# Designing a nanobody against the flavin reductase RutF

The target is the NADH-FMN oxidoreductase RutF, of the flavin reductase (DIM6/NTAB) family, from Streptomycetaceae.

Target sequence: MSTHVARRPGSAGDSAAAPEPDATVFRRAMGHLPTGVTVITAGSGGATEAVTASSVTSVSLDPLLVLVSIGANGRLRGAIEDAGGFAVNVLAEDQAELSAAFAARDRPRGLTAQERLGGRVGDSGHVLLADAVFSLECRTEHCYPGGDHVLFLGRVGAVHVADPVRPPLIHHQGGYAALRH

Starting nanobody, numbered sequentially rather than by an antibody scheme: QVQLVETGGGLVQTGGSLRLSCKASGRDFDFYAVGWFRQAPGKERDFVAKITGSGSYTTYADSVKGRFTISRDNASNMVYLLMNNLKPEDTAVYYCAAKRITGYNRNTAEDFAYWGQGTQVTVSS

Modelled complex:
């Protein structure tokens, strides 16, 4: 004869909150979403800072607004604050080495970064990537807390598009890829 | 929105030192650049020093470079102005001011939206 001991409602096992998902699992899952690749630049000359980022989000056509997410404690955040803006540079498929260089912890800065990116400075005072698919020169319109990041809403003041348009660099599953047509 | 209160002013001899403090209240203090300005009687407010929201960048008026140091502690919502080797021409009311880290980053009073009440610094001969 089976004896069933009834569980009391509200037993002690229900006092713990469900744990937050593991960040490694989250990051791996996000890797399944293919993205373009950008280098976000702020300032020029000795003040140049630049970091590889997955992509930019288009926000508005009137006014022209984009959104970038920048590490809150990194040098680029400070450079964007100092310059009052930034540039978005979309990498072409043959620029994977630049992507890797500006993603690294020991990434170039200052004049070395400016020269590595091709030496061009836009009218906004930000370094622009030579031979990018396209670049946007932005002034910071708003900023928002985003956990360990700052979300910068950029007002687009200039658009530079390669002619002819170059095929973009793609990032997927921790690796670089190219579009097939 | 941020509210600012200055302390640390006073009377000091030429060559002396003072440290001004600016206590901020409100949320997200690291989203505000902070500047110090000063105003002598009959003059406009003059730029003294500025620090970015993160604290990574500082800017100084030429007249105070090498003598004054701006710093911040975002954990305590504090900005400091350490003033060394003070001169009679440093005599003024000193104001801290804040702006959101957006738009152009200029060293003019018009660029700053939030202001403290001021603290008097007097440097005697």

Every effect reported here rests on a computed assessment of a predicted structure, and neither structures nor outcomes are measured.

## 1. T52N

Problem: The starting nanobody is the first reference, the design to beat. Its CDR2 residue T52 rests against target E81. What is the net effect of T52N on predicted binding?

Solution: A large net loss. The model finds no reliable way to dock the variant. Asparagine is polar like threonine, but its longer side chain may fit poorly against the target helix.

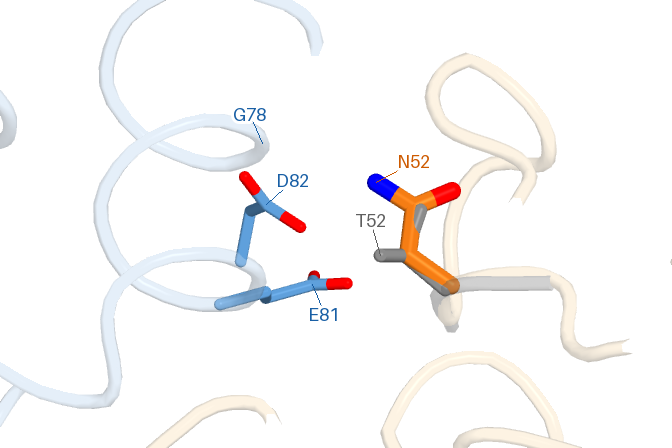
T52N is laid onto the reference pose near target G78, E81 and D82, with the old side chain gray, the new one orange and target residues blue. These views use one predicted model apiece and draw its polar contacts as dashes; the text follows the consensus of the predictions, so the two can differ.

## 2. T52V and I101T

Problem: Binder T52 touches target E81, and I101 in CDR3 touches target E81 and C143. Do T52V and I101T cost anything in predicted binding?

Solution: Yes, a great deal, and the binding pose becomes uncertain. Valine removes a hydroxyl at 52, while threonine shrinks the nonpolar surface at 101. Either could be responsible.

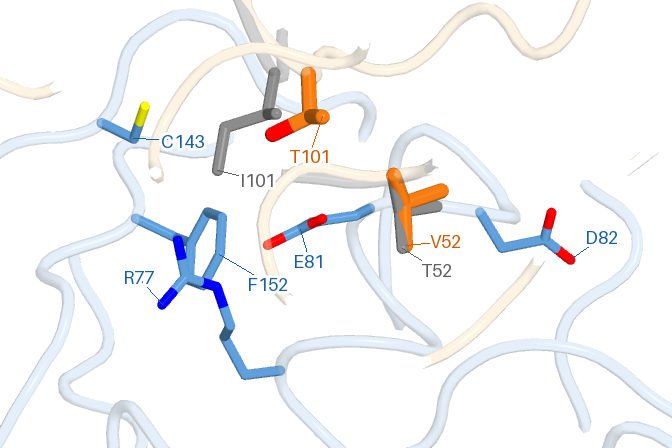
T52V and I101T are laid onto the reference pose near target R77, E81, D82, C143 and F152.

## 3. F31M and D111E

Problem: Binder F31 in CDR1 lies against target C143, Y144, P145 and V150, while D111 in CDR3 has no stable target contact. Do F31M and D111E tend to improve or spoil predicted binding?

Solution: They improve it, and this variant becomes the reference. M31 keeps all those partners, and E111 stays out of contact. Binder G53 loses a backbone hydrogen bond to target E81, and binder T102 leaves target H142. Flexible methionine may suit the largely nonpolar patch, but the contacts do not explain the gain, and neither swap is isolated.

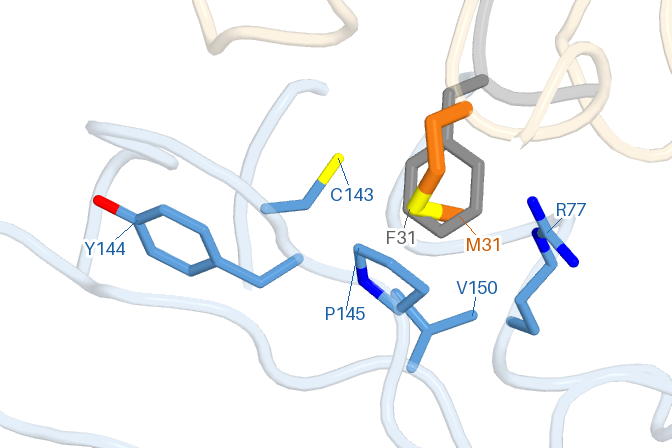
F31M is shown with target R77, C143, Y144, P145 and V150.

## 4. S56F and Y104W

Problem: Binder S56 in CDR2 has no lasting target contact, while Y104 in CDR3 leans on target R139 and hydrogen-bonds to it. Is the S56F, Y104W variant an improvement over the reference?

Solution: No, it is predicted to be a long step backward. F56 reaches target N73, G74 and R75, and binder T52 and G53 gain hydrogen bonds to target E81, but W104 loses hold of the target. The added contacts bring no net benefit, perhaps because one of the larger rings is hard to accommodate.

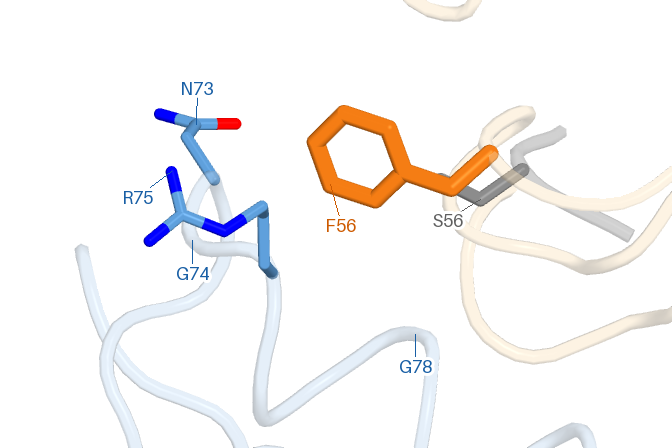
S56F is shown with target N73, G74, R75 and G78.

## 5. Y57F and I101F

Problem: Binder Y57 in CDR2 covers G78, A79 and D82 on the target helix, and binder I101 meets target E81 and C143. Would Y57F with I101F be a step backward?

Solution: Yes, predicted binding worsens sharply. F57 keeps the helix contacts, but F101 retains only target E81, and binder N105 loses a hydrogen bond to that residue's backbone. The bulky ring at 101 may displace CDR3, though the missing tyrosine hydroxyl could also matter.

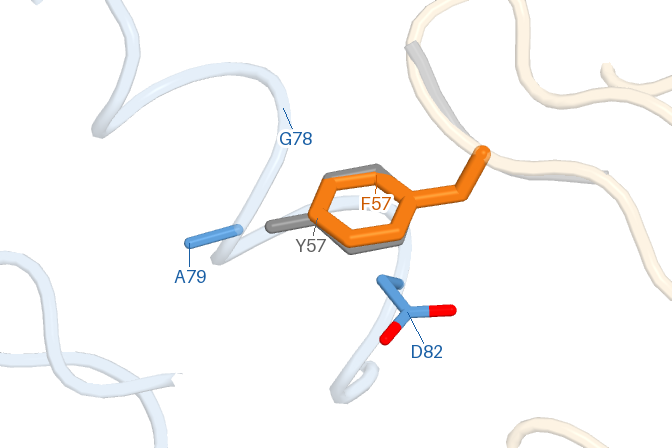
Y57F is shown with target G78, A79 and D82.

## 6. M31F and S54N

Problem: Binder M31 sits on target C143, Y144, P145 and V150. Binder S54 in CDR2 touches target R77 and hydrogen-bonds to target E81 through both backbone and side chain. Would M31F with S54N count as affinity maturation?

Solution: No, predicted affinity erodes severely. The nanobody shifts, and neither new residue holds a contact. Since F31 occupies its patch in the starting design, suspicion falls on S54N, which replaces a short hydrogen-bonding side chain with a longer one.

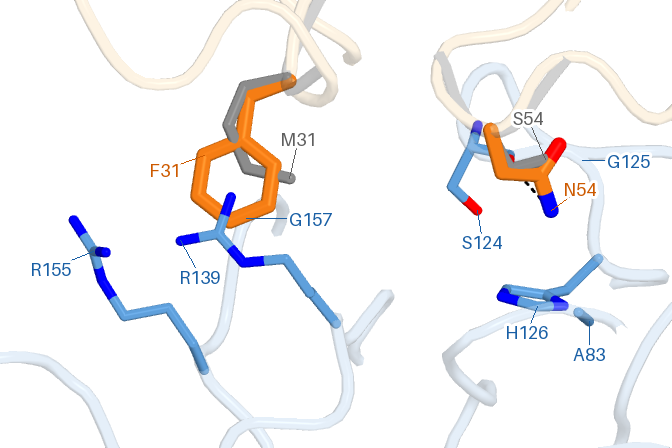
M31F and S54N are shown with the reference binder laid onto the new pose, near target A83, H126, R139 and R155.

## 7. Y57V and Y104H

Problem: Binder Y57 spans target G78, A79 and D82, and binder Y104 both packs against and hydrogen-bonds to target R139. What is the net effect of Y57V with Y104H?

Solution: A large loss in predicted binding. V57 reaches only target D82, H104 keeps only the hydrogen bond, and binder N105 loses its bond to the target E81 backbone. Valine is probably too short to cover the helix, although the swap at 104 may contribute.

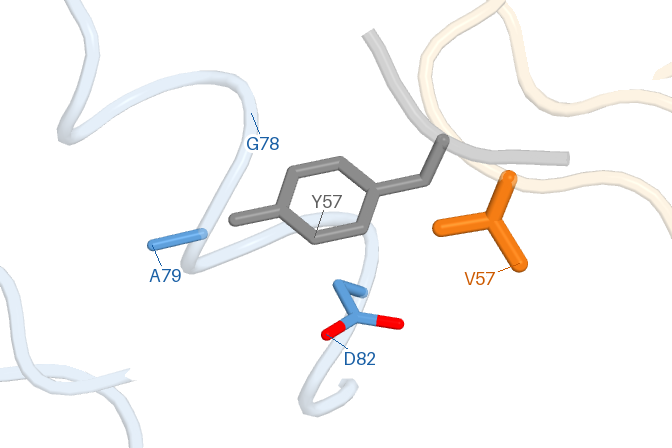
Y57V is shown with target G78, A79 and D82.

## 8. Y104N

Problem: Binder Y104 offers target R139 both an aromatic surface and a hydrogen bond. Does Y104N alone cost anything?

Solution: No, it gains predicted binding and becomes the reference. N104 only grazes target R139, so the contacts do not explain the gain. A ring here appears dispensable, which suggests that lost packing against that arginine does not by itself account for variants 4 and 7.

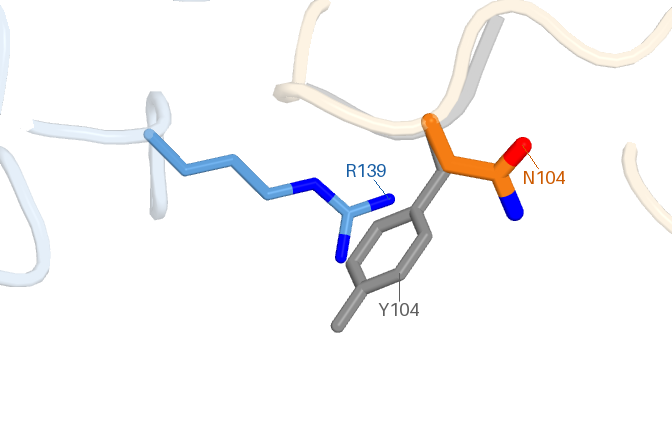
Y104N is shown with target R139.

## 9. S54I

Problem: Binder S54 nestles against target R77 and hydrogen-bonds to target E81. Does S54I tend to improve or spoil predicted binding?

Solution: It spoils it badly, leaving no trustworthy pose. Isoleucine adds branched bulk and has no side-chain hydrogen-bond donor. Together with variant 6, this suggests that the site favors a small residue bearing a hydroxyl.

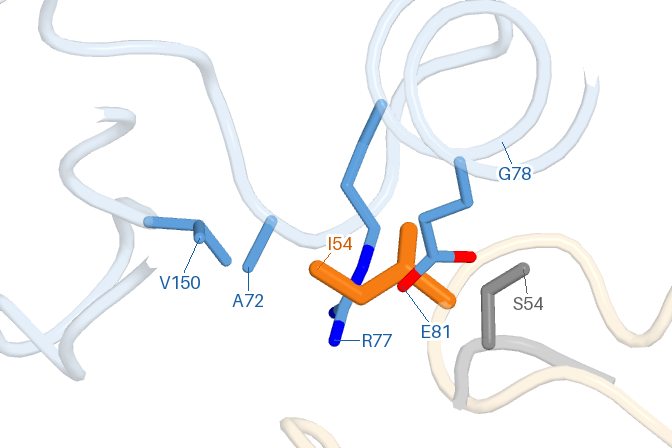
S54I is laid onto the reference pose near target A72, R77, G78, E81 and V150.

## 10. I101P and A109P

Problem: In the binder's CDR3, I101 contacts target E81 and C143, while A109 has no consistent target partner. Is the I101P, A109P variant an improvement?

Solution: No, it is a step backward in predicted binding. P101 meets target H142 instead, binder R100 loses its contact with that histidine, and P109 stays out of contact. Proline restricts the backbone, so either swap could reshape the loop.

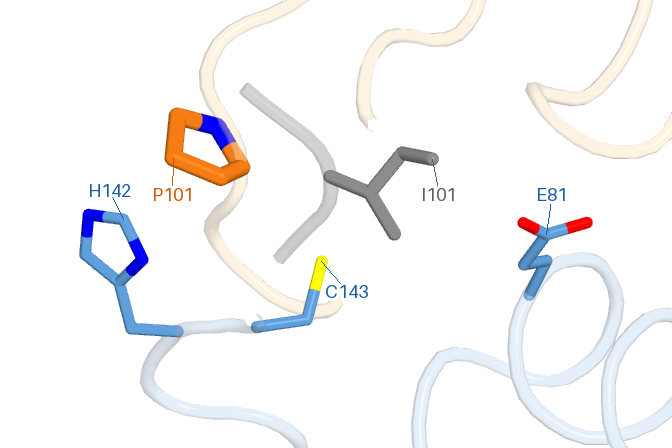
I101P is shown with target E81, H142 and C143.

## 11. I101P

Problem: The reference still has I101 against target E81 and C143. Would I101P on its own be a step backward?

Solution: Yes, predicted binding worsens. P101 again takes over target H142 from binder R100, so A109P is not needed for the decline. In this setting, proline seems to give up isoleucine's packing without enough in return.

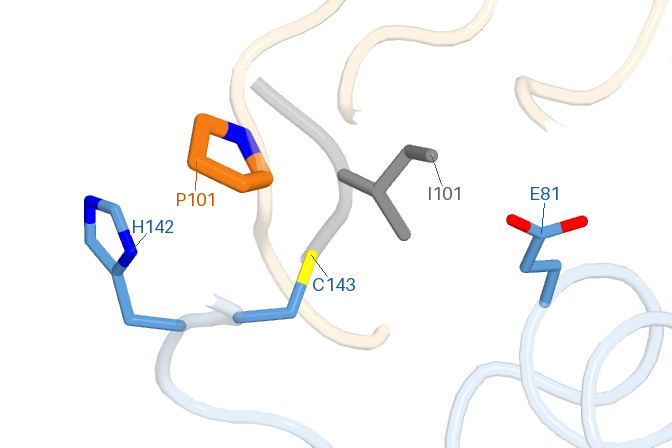
The single swap I101P is shown with target E81, H142 and C143.

## 12. Y57S and R100H

Problem: Binder Y57 lies across target G78, A79 and D82, and R100 in CDR3 rests on target H142. Would Y57S with R100H mature affinity?

Solution: No, it erodes predicted affinity. S57 merely brushes target D82, and H100 moves to target C143. Binder S56 picks up target G78 and D82, and binder T102 reaches target H142. However, binder G103 and N105 lose their hydrogen bonds to the backbones of target T140 and D82. The new contacts probably cannot make up for those bonds and the missing ring.

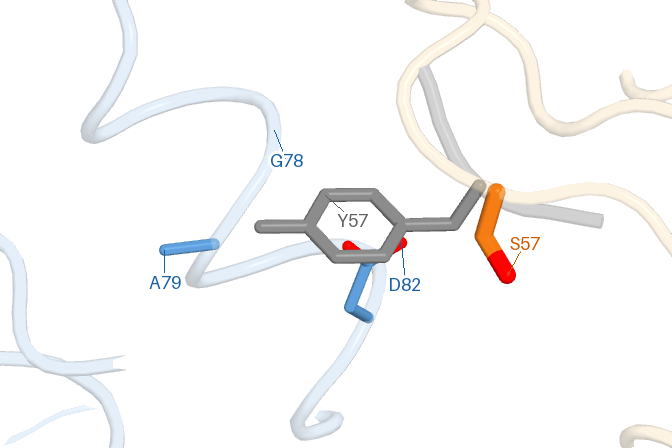
Y57S is shown with target G78, A79 and D82.

## 13. D28N and T52D

Problem: Binder D28 in CDR1 touches target P145, and binder T52 touches target E81. What is the net effect of D28N with T52D?

Solution: A heavy loss in predicted binding, with no dependable docking. Aspartate at 52 would put a negative charge beside target E81, so repulsion is plausible. Neutral asparagine also fares badly there, suggesting that shape matters too. The share due to D28N is unknown.

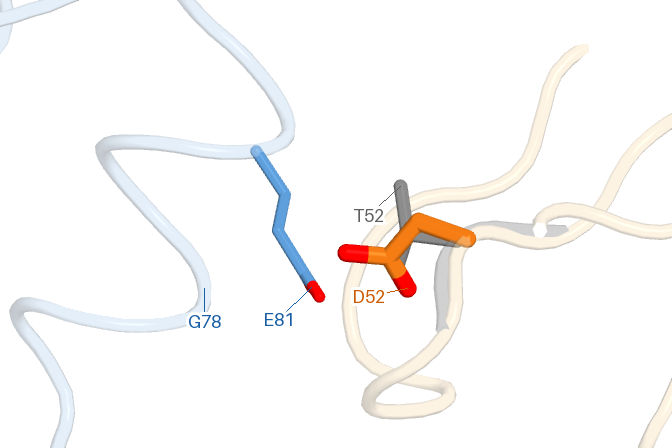
T52D is laid onto the reference pose near target G78 and E81.

## 14. R100E and I101P

Problem: Binder R100 leans on target H142, and binder I101 on target E81 and C143. Does combining R100E with I101P cost anything?

Solution: No, predicted binding improves, and both swaps enter the reference. E100 hardly reaches target H142, while P101 packs against it and forms a backbone-to-backbone hydrogen bond with target C143. Binder T102 gains contact with target E141.

Only R100E separates this variant from variant 11, so it turns the proline's loss into a gain. Replacing arginine may let the stiffened loop settle where the proline carbonyl can accept a bond from the target strand. Whether R100E helps without the proline is untested.

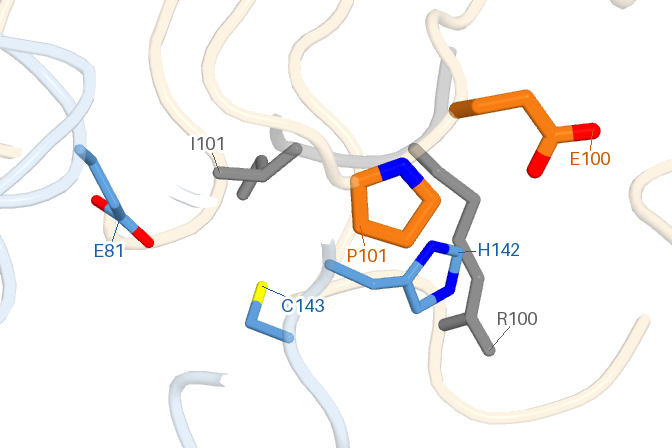
R100E and I101P are shown with target E81, H142 and C143.

## 15. G53E and G103M

Problem: Binder G53 in CDR2 skims target R77 and E81, while G103 in CDR3 shares a backbone hydrogen bond with target T140. Do G53E and G103M tend to improve or spoil predicted binding?

Solution: They spoil it severely, and no convincing pose emerges. Either glycine may sit where a side chain has no room, and E53 would also bring a like charge near target E81.

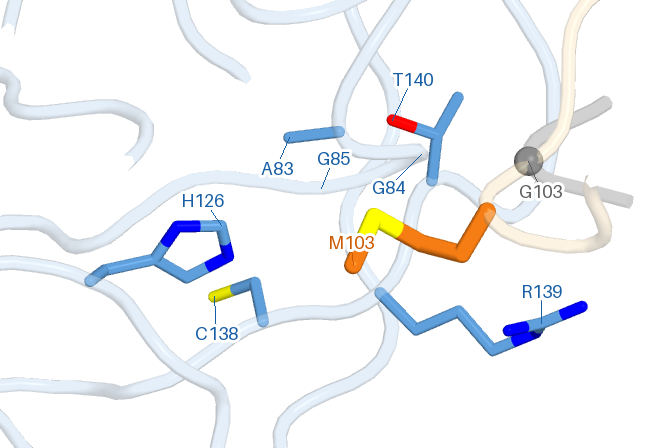
G103M is laid onto the reference pose near target A83, G84, R139 and T140.

## 16. M31I and T52R

Problem: Binder M31 contacts target C143, Y144, P145 and V150, and binder T52 contacts target E81. Is the M31I, T52R variant an improvement?

Solution: No, predicted binding falls far back, and the nanobody cannot be placed with confidence. Arginine might seem a natural partner for target E81, but it is probably too large for this position. Branching at 31 may add to the loss.

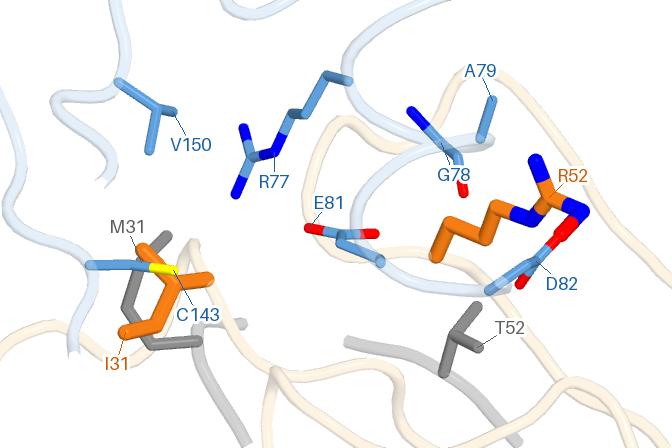
M31I and T52R are shown with target R77, G78, E81, D82, C143 and V150.

## 17. M31L and E111L

Problem: Binder M31 covers target C143, Y144, P145 and V150, while E111 in CDR3 makes no stable target contact. Would M31L with E111L be a step backward?

Solution: No, predicted binding more or less stands still, and the reference stays. L31 keeps every partner except target C143, which binder P101 now packs against. L111 remains out of contact, and binder N105 gains a hydrogen bond to the target E81 backbone. Leucine appears to be a reasonable nonpolar substitute at 31.

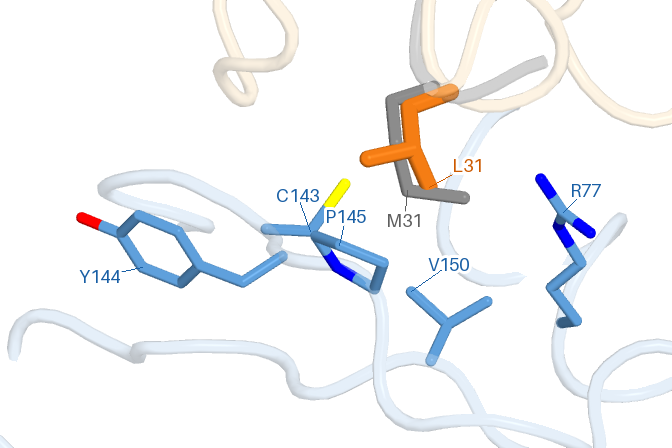
M31L is shown with target R77, C143, Y144, P145 and V150.

## What the target asks of a binder

The best design is variant 14, which carries F31M, R100E, I101P, Y104N and D111E. Its interface is modelled with confidence, and it is predicted to bind far better than the starting nanobody.

Final sequence: QVQLVETGGGLVQTGGSLRLSCKASGRDFDMYAVGWFRQAPGKERDFVAKITGSGSYTTYADSVKGRFTISRDNASNMVYLLMNNLKPEDTAVYYCAAKEPTGNNRNTAEEFAYWGQGTQVTVSS

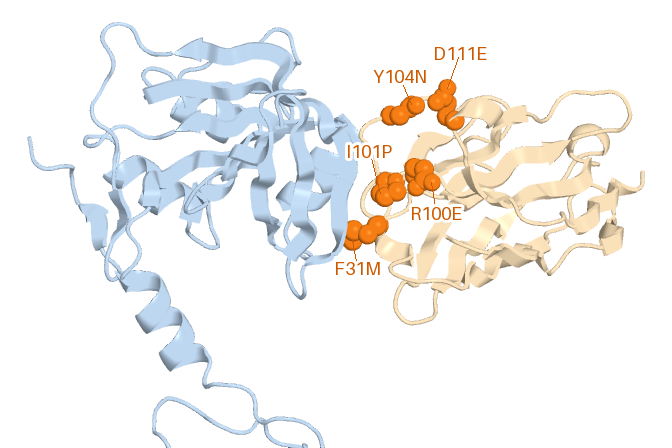
The final complex is shown with the target pale blue, the binder pale orange and the side chains that differ from the start as orange spheres.

Along the target helix, the predictions favor small hydroxyl-bearing residues at binder 52 and 54, against target E81, and a tyrosine at 57 over target G78, A79 and D82. Binder D30 forms a salt bridge with target R77, and binder N105 hydrogen-bonds to the target D82 backbone, though neither position is tested by a swap.

Along the target strands, they favor methionine or perhaps leucine at binder 31, on the patch around target Y144, P145 and V150, with binder D28 alongside. CDR3 attaches through backbone hydrogen bonds, from P101 to target C143 and from G103 to target T140. That proline is favored only in the company of E100, and asparagine is preferred to tyrosine at binder 104.

The predictions argue against enlarging binder T52 or S54. Less directly, since the evidence comes from paired swaps, they also discourage charge at 52, shrinking Y57, adding side chains at G53 and G103, and placing bigger rings at 56, 101 and 104.